# Substitutions in a minibinder against ribosomal protein uL18

The target is large ribosomal subunit protein uL18.

Target sequence: MSKFTSRELRARRHRRLRGQLSGTPERPRLNVFRSGLNIYAQVIDDLAGHTLVSASTIDTELRGSLGEQRKLEQAHSVGKAVAERARAAGITKVVFDRGGYKYHGRVKAVAEGAREGGLEF

Starting binder sequence: DEQEEILGALQDILDYLKNDDDVVEDQIKMFSKLYELYKKKFKKAKKGKNFEKKKKRFKEISKELKEFFQ

This is the structural model for those sequences.
Amino acid sequence: MSKFTSRELRARRHRRLRGQLSGTPERPRLNVFRSGLNIYAQVIDDLAGHTLVSASTIDTELRGSLGEQRKLEQAHSVGKAVAERARAAGITKVVFDRGGYKYHGRVKAVAEGAREGGLEF
Amino acid sequence: DEQEEILGALQDILDYLKNDDDVVEDQIKMFSKLYELYKKKFKKAKKGKNFEKKKKRFKEISKELKEFFQ
Repeated sequence: MSKFTSRELRARRHRRLRGQLSGTPERPRLNVFRSGLNIYAQVIDDLAGHTLVSASTIDTELRGSLGEQRKLEQAHSVGKAVAERARAAGITKVVFDRGGYKYHGRVKAVAEGAREGGLEF
Repeated sequence: DEQEEILGALQDILDYLKNDDDVVEDQIKMFSKLYELYKKKFKKAKKGKNFEKKKKRFKEISKELKEFFQ
């Protein structure tokens, strides 16, 4: 019979991960949100309820360099940008929240970019 | 189809909000800004076939999203 859809399976995985994963001021949560149109990376202090830094494909600072890049390269650039912003804010260690997505494609690219930009996880 | 892509992106936001009980306030603010951006893009997109169905779906997703944005 029918199985859960791709969206439903992703949502179930994210719910399970969030039950075991939270960001603190000492080790904030690097979260990835991926839509069909854009990708977003946020470094979140879950105790304070704040996003400490973020980067996305919508950022005006990134837009010029992203315009010709393919989506995978854009994801890598977003990851590097959020890491550089986190480092500027004094953040070096994070916990990675893949947002319920499998660790490949654009999500993996964000993580690789973030490591290249100096984040540890 | 540009309108269908925008509706998918809006659905992605809704799915995220419905499936994370601990979404922080700054993330909700980010999603609210995305909603306004995608709403603007939806209204500017060329009207194609099935526009009335797409408009109805947009209204339905918007109603659910607004409950999260308060």

All structures and binding changes here are computed predictions for each variant, not measurements.

## 1. What does D26→P do in the binder's second helix?

Predicted binding is reduced relative to the parent sequence, meaning the best design so far, which changes only when a mutant improves on it. D26 rests against target H50 and T51 and hydrogen-bonds to the T51 backbone. Proline's side chain cannot make that bond, a plausible cause, though the mutant has no reliable pose.

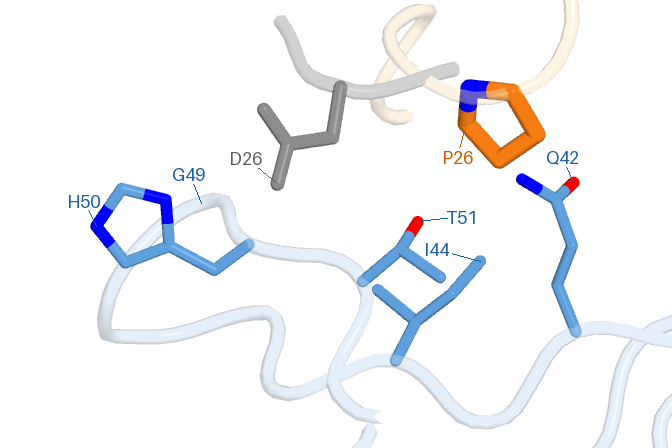
D26→P laid onto the parent's pose near target H50 and T51, with the old side chain gray, the new one orange and target residues blue. Each close-up shows one of several predicted models, with close polar atoms joined by dashes; the text follows the consensus of the predictions, so the two can differ.

## 2. How does D26→N compare?

This mutant's predicted binding is greatly reduced, and its placement is uncertain. Asparagine is about the size of aspartate but neutral, so the bond to the target's T51 backbone may depend on a charged acceptor.

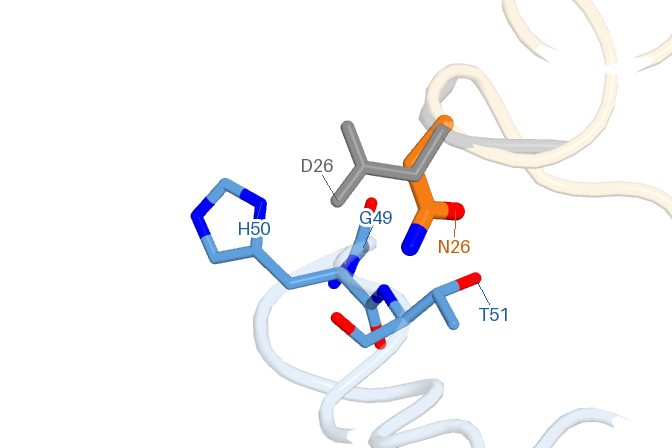
D26→N laid onto the parent's pose, beside target G49, H50 and T51.

## 3. What happens with D12→G in the first helix?

It reduces predicted binding. D12 touches target S35 and hydrogen-bonds to the G36 backbone. No dependable pose emerges, but glycine removes the side chain that meets this loop and may also loosen the helix.

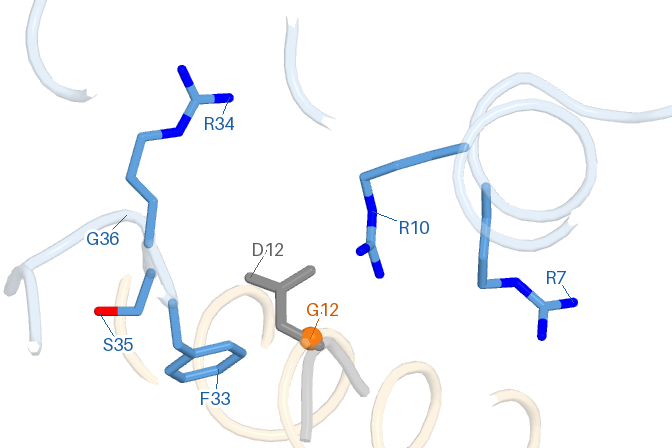
D12→G with target F33, S35 and G36.

## 4. What is the effect of F31→I?

Predicted binding is reduced. In the parent sequence, F31 of the second helix lies against target F33. Isoleucine is also hydrophobic, but its branched shape probably matches the target's ring less well; its own contacts are uncertain.

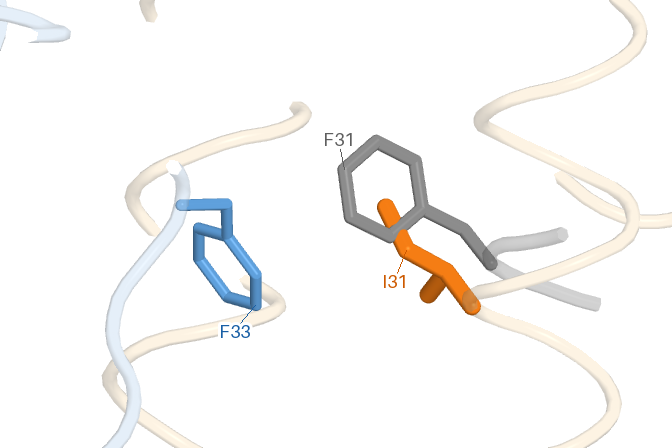
F31→I beside target F33.

## 5. How does Q27→P fare?

A large reduction in predicted binding follows. From the second helix, Q27 hydrogen-bonds to N31 and Q42 and touches I44, all on the target's strands. The mutant cannot be placed reliably, but proline lacks the amide for those bonds and may distort the helix.

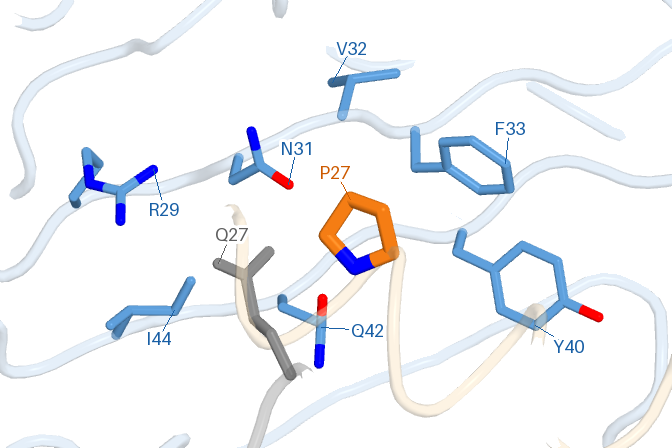
Q27→P laid onto the parent's pose, among target N31, Q42 and I44.

## 6. And Q27→L?

Leucine reduces predicted binding and leaves the pose unresolved. It suits a helix and could plausibly touch target I44, yet cannot hydrogen-bond to N31 or Q42. This suggests that glutamine's polar tip matters.

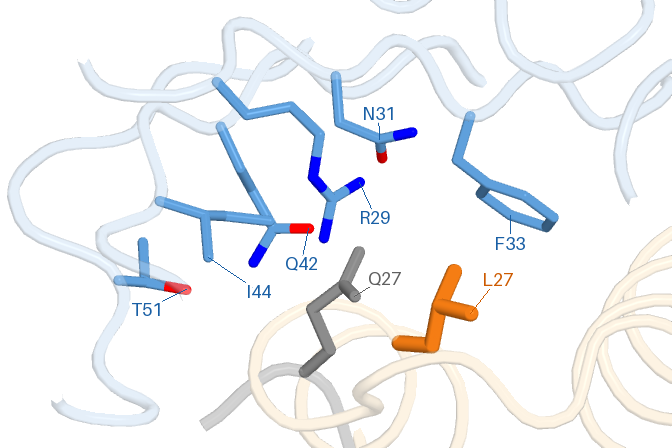
Q27→L laid onto the parent's pose, near target N31, Q42 and I44.

## 7. What comes of L34→Y?

Predicted binding is sharply reduced. L34, in the second helix, sits against target Y40. Tyrosine may be too bulky or too polar for that spot, although there is no trustworthy pose to confirm either idea.

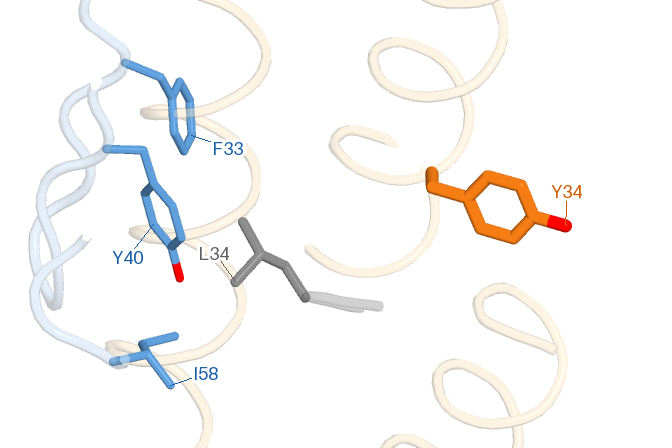
L34→Y laid onto the parent's pose, with target F33, Y40 and I58.

## 8. What does D12→S change?

The mutant has reduced predicted binding and no settled pose. Serine can form hydrogen bonds, but it is shorter than aspartate and uncharged, so it may not reproduce the link to the target's G36 backbone.

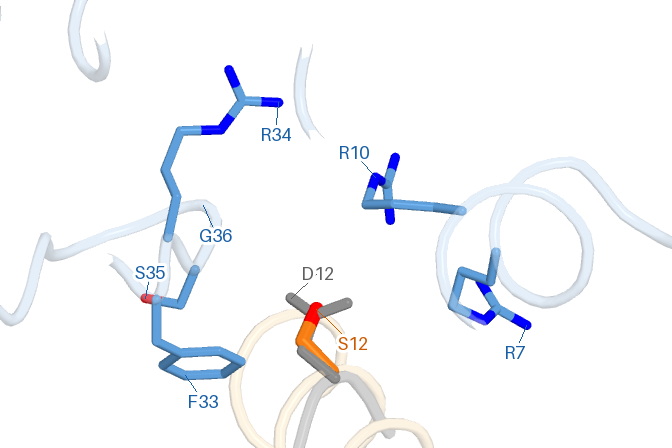
D12→S near target F33, S35 and G36.

## 9. How does the binder respond to Q27→H?

Its predicted binding is greatly reduced. The new contacts are uncertain, but histidine's rigid ring probably cannot present polar atoms to target N31 and Q42 as glutamine does. Reach and geometry seem to count along with polarity.

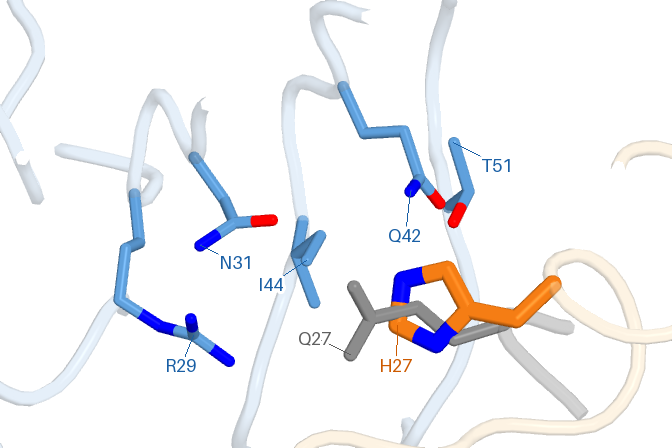
Q27→H with target N31, Q42 and I44.

## 10. What about E5→D?

Predicted binding is reduced. E5, in the first helix, only grazes target L37, and the mutant has no reliable pose. The contacts do not explain this result.

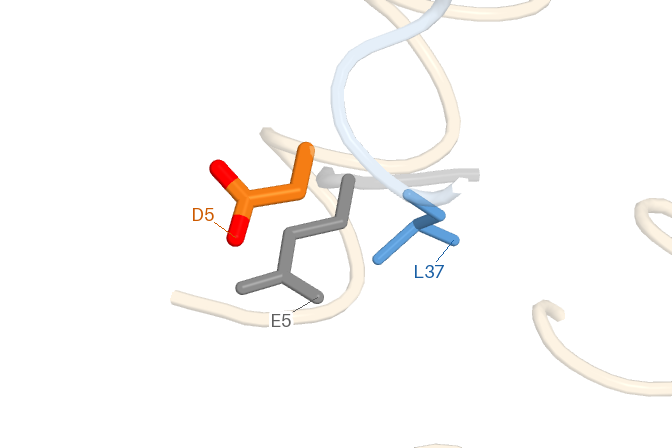
E5→D beside target L37.

## 11. What does D22→N do in the loop between the helices?

It improves predicted binding, and N22 joins the parent sequence. Where D22 leans on target R18, N22 hydrogen-bonds to it through the binder's backbone, while binder D26 loses its contact with target H50. Because the new bond uses the backbone, the benefit may come from how the loop settles.

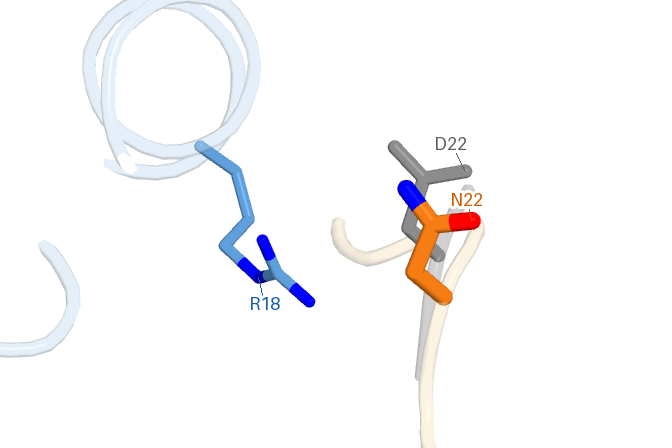
D22→N beside target R18.

## 12. How does A9→E fare in the first helix?

Predicted binding is greatly improved, and E9 is carried forward. Alanine simply touches target L37. Glutamate keeps that contact and hydrogen-bonds to target S35 and N38 and to the backbone of G36 and L37. A carboxylate suits a loop offering hydrogen-bond donors, which probably explains the gain.

The pose also shifts. Binder E5 meets target L37, binder Y16 meets target G99, and binder D20 comes close to the like-charged target D97. Binder Q11 and D15 lose their hold on target R7, including the D15 salt bridge, and binder D12 leaves target F33.

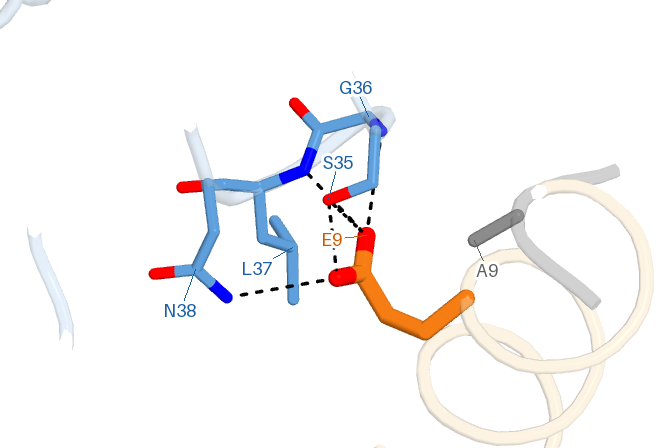
A9→E with target S35, G36, L37 and N38.

## 13. What follows from D26→G?

A large reduction in predicted binding results. Glycine retains the backbone-to-backbone hydrogen bond with target G49, but loses the contacts D26 now makes with H50 and T51, including the bond to the T51 backbone. Binder K41 also nears the like-charged target R63. Together with the proline and asparagine mutants, this points to a need for aspartate's side chain.

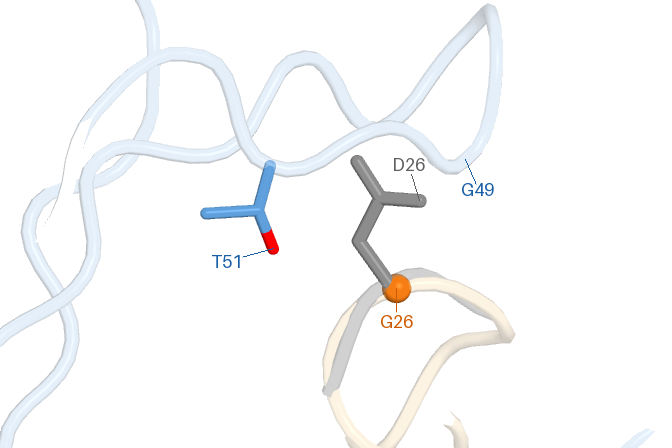
D26→G near target G49 and T51, with the parent laid onto the mutant's pose.

## 14. What is the effect of D20→N in the loop?

This substitution improves predicted binding and is kept. D20 sits near target D97, where the negative charges likely repel. Neutral N20 removes that pairing and hydrogen-bonds to the target's G99 backbone. Other changes may contribute: binder N22 now touches target R29 and hydrogen-bonds to D97, and binder D12 regains target F33.

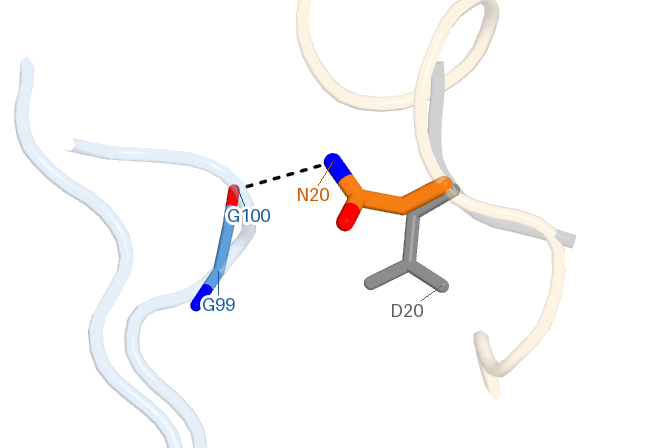
D20→N near target G99 and G100, with the parent laid onto the mutant's pose.

## 15. What happens with Y16→M?

Predicted binding is reduced. Y16, in the first helix, hydrogen-bonds to target N31 and lies against F33, G99 and Y101; methionine keeps only F33. The pose shifts, and binder N20 loses its bond to target G99. Binder Q27 gains packing and a hydrogen bond with target Q42, apparently too little to replace tyrosine's ring and hydroxyl.

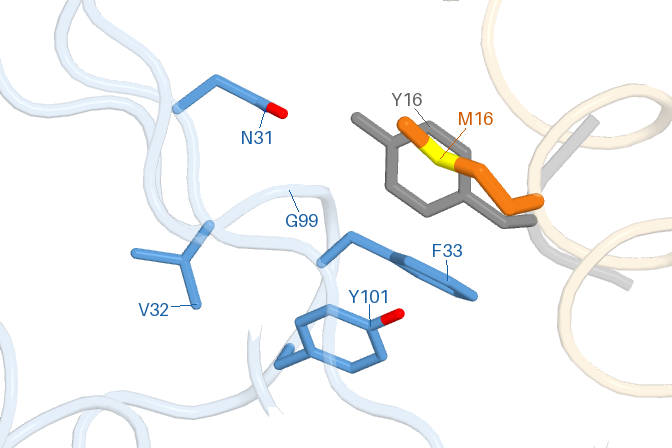
Y16→M among target N31, F33, G99 and Y101.

## 16. How does V24→N turn out?

It strongly reduces predicted binding. From the binder's loop, V24 nestles against target I44, D46 and G49. The mutant's pose is uncertain, but a polar amide is probably a poor substitute for valine against hydrophobic I44.

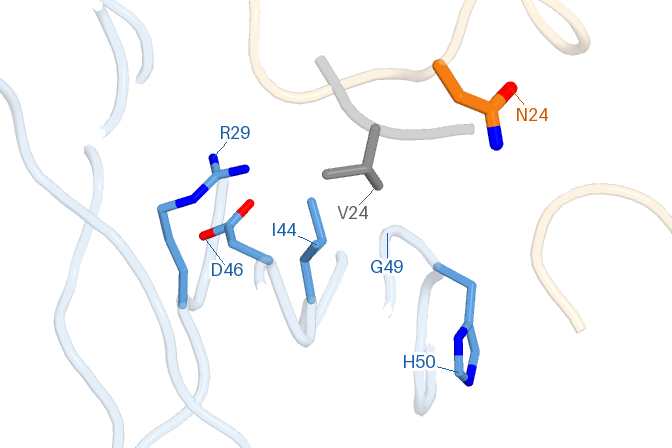
V24→N with target I44, D46 and G49.

## 17. What does D12→W do?

With tryptophan, predicted binding is reduced. It spreads over target F33, R34, S35 and G36, and binder Q27 gains a hydrogen bond to target Q42, but the bond to the target's G36 backbone disappears. As with glycine and serine, losing aspartate's polar fit to this loop is the likely cost.

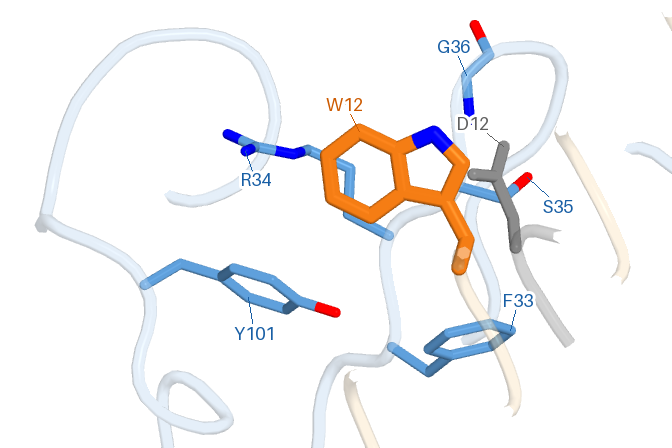
D12→W with target F33, R34, S35 and G36.

## Which design ranks highest?

The best design combines A9→E, D20→N and D22→N. Its predicted binding is greatly improved over the start, and its interface is modelled with confidence.

Final binder sequence: DEQEEILGELQDILDYLKNNDNVVEDQIKMFSKLYELYKKKFKKAKKGKNFEKKKKRFKEISKELKEFFQ

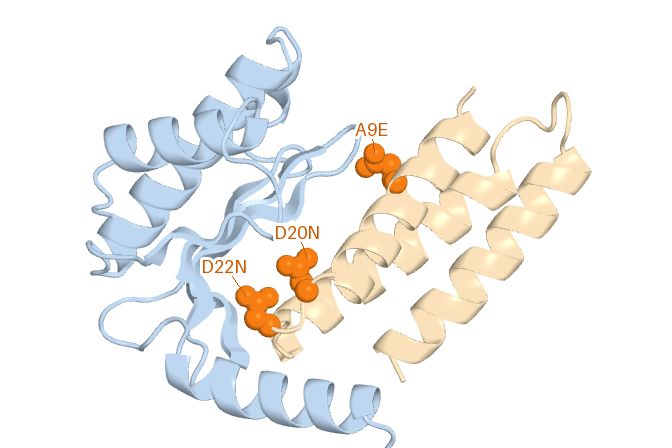
The final complex, with the target pale blue, the binder pale orange and the side chains from A9→E, D20→N and D22→N as orange spheres.

## What does this target want from a binder?

The predictions favor carboxylates that can hydrogen-bond to the target's backbone: binder E9 and D12 at the loop around target G36, and binder D26 at target T51. In the binder's own loop they favor neutral asparagine at positions 20 and 22, near target D97.

Across the target's strands, they favor aromatic binder Y16 and F31 against target F33, and aliphatic binder V24 and L34 against target I44 and Y40, respectively. The Y16 hydroxyl and the amide of binder Q27 supply hydrogen bonds to target N31.

They argue against a negative charge beside target D97, a polar residue at binder position 24, a large ring at 12 or 34, and replacing binder D26 or Q27. Even conservative substitutions need care: E5→D reduces predicted binding, and the aspartate-to-asparagine swap that improves it at 20 and 22 greatly reduces it at 26.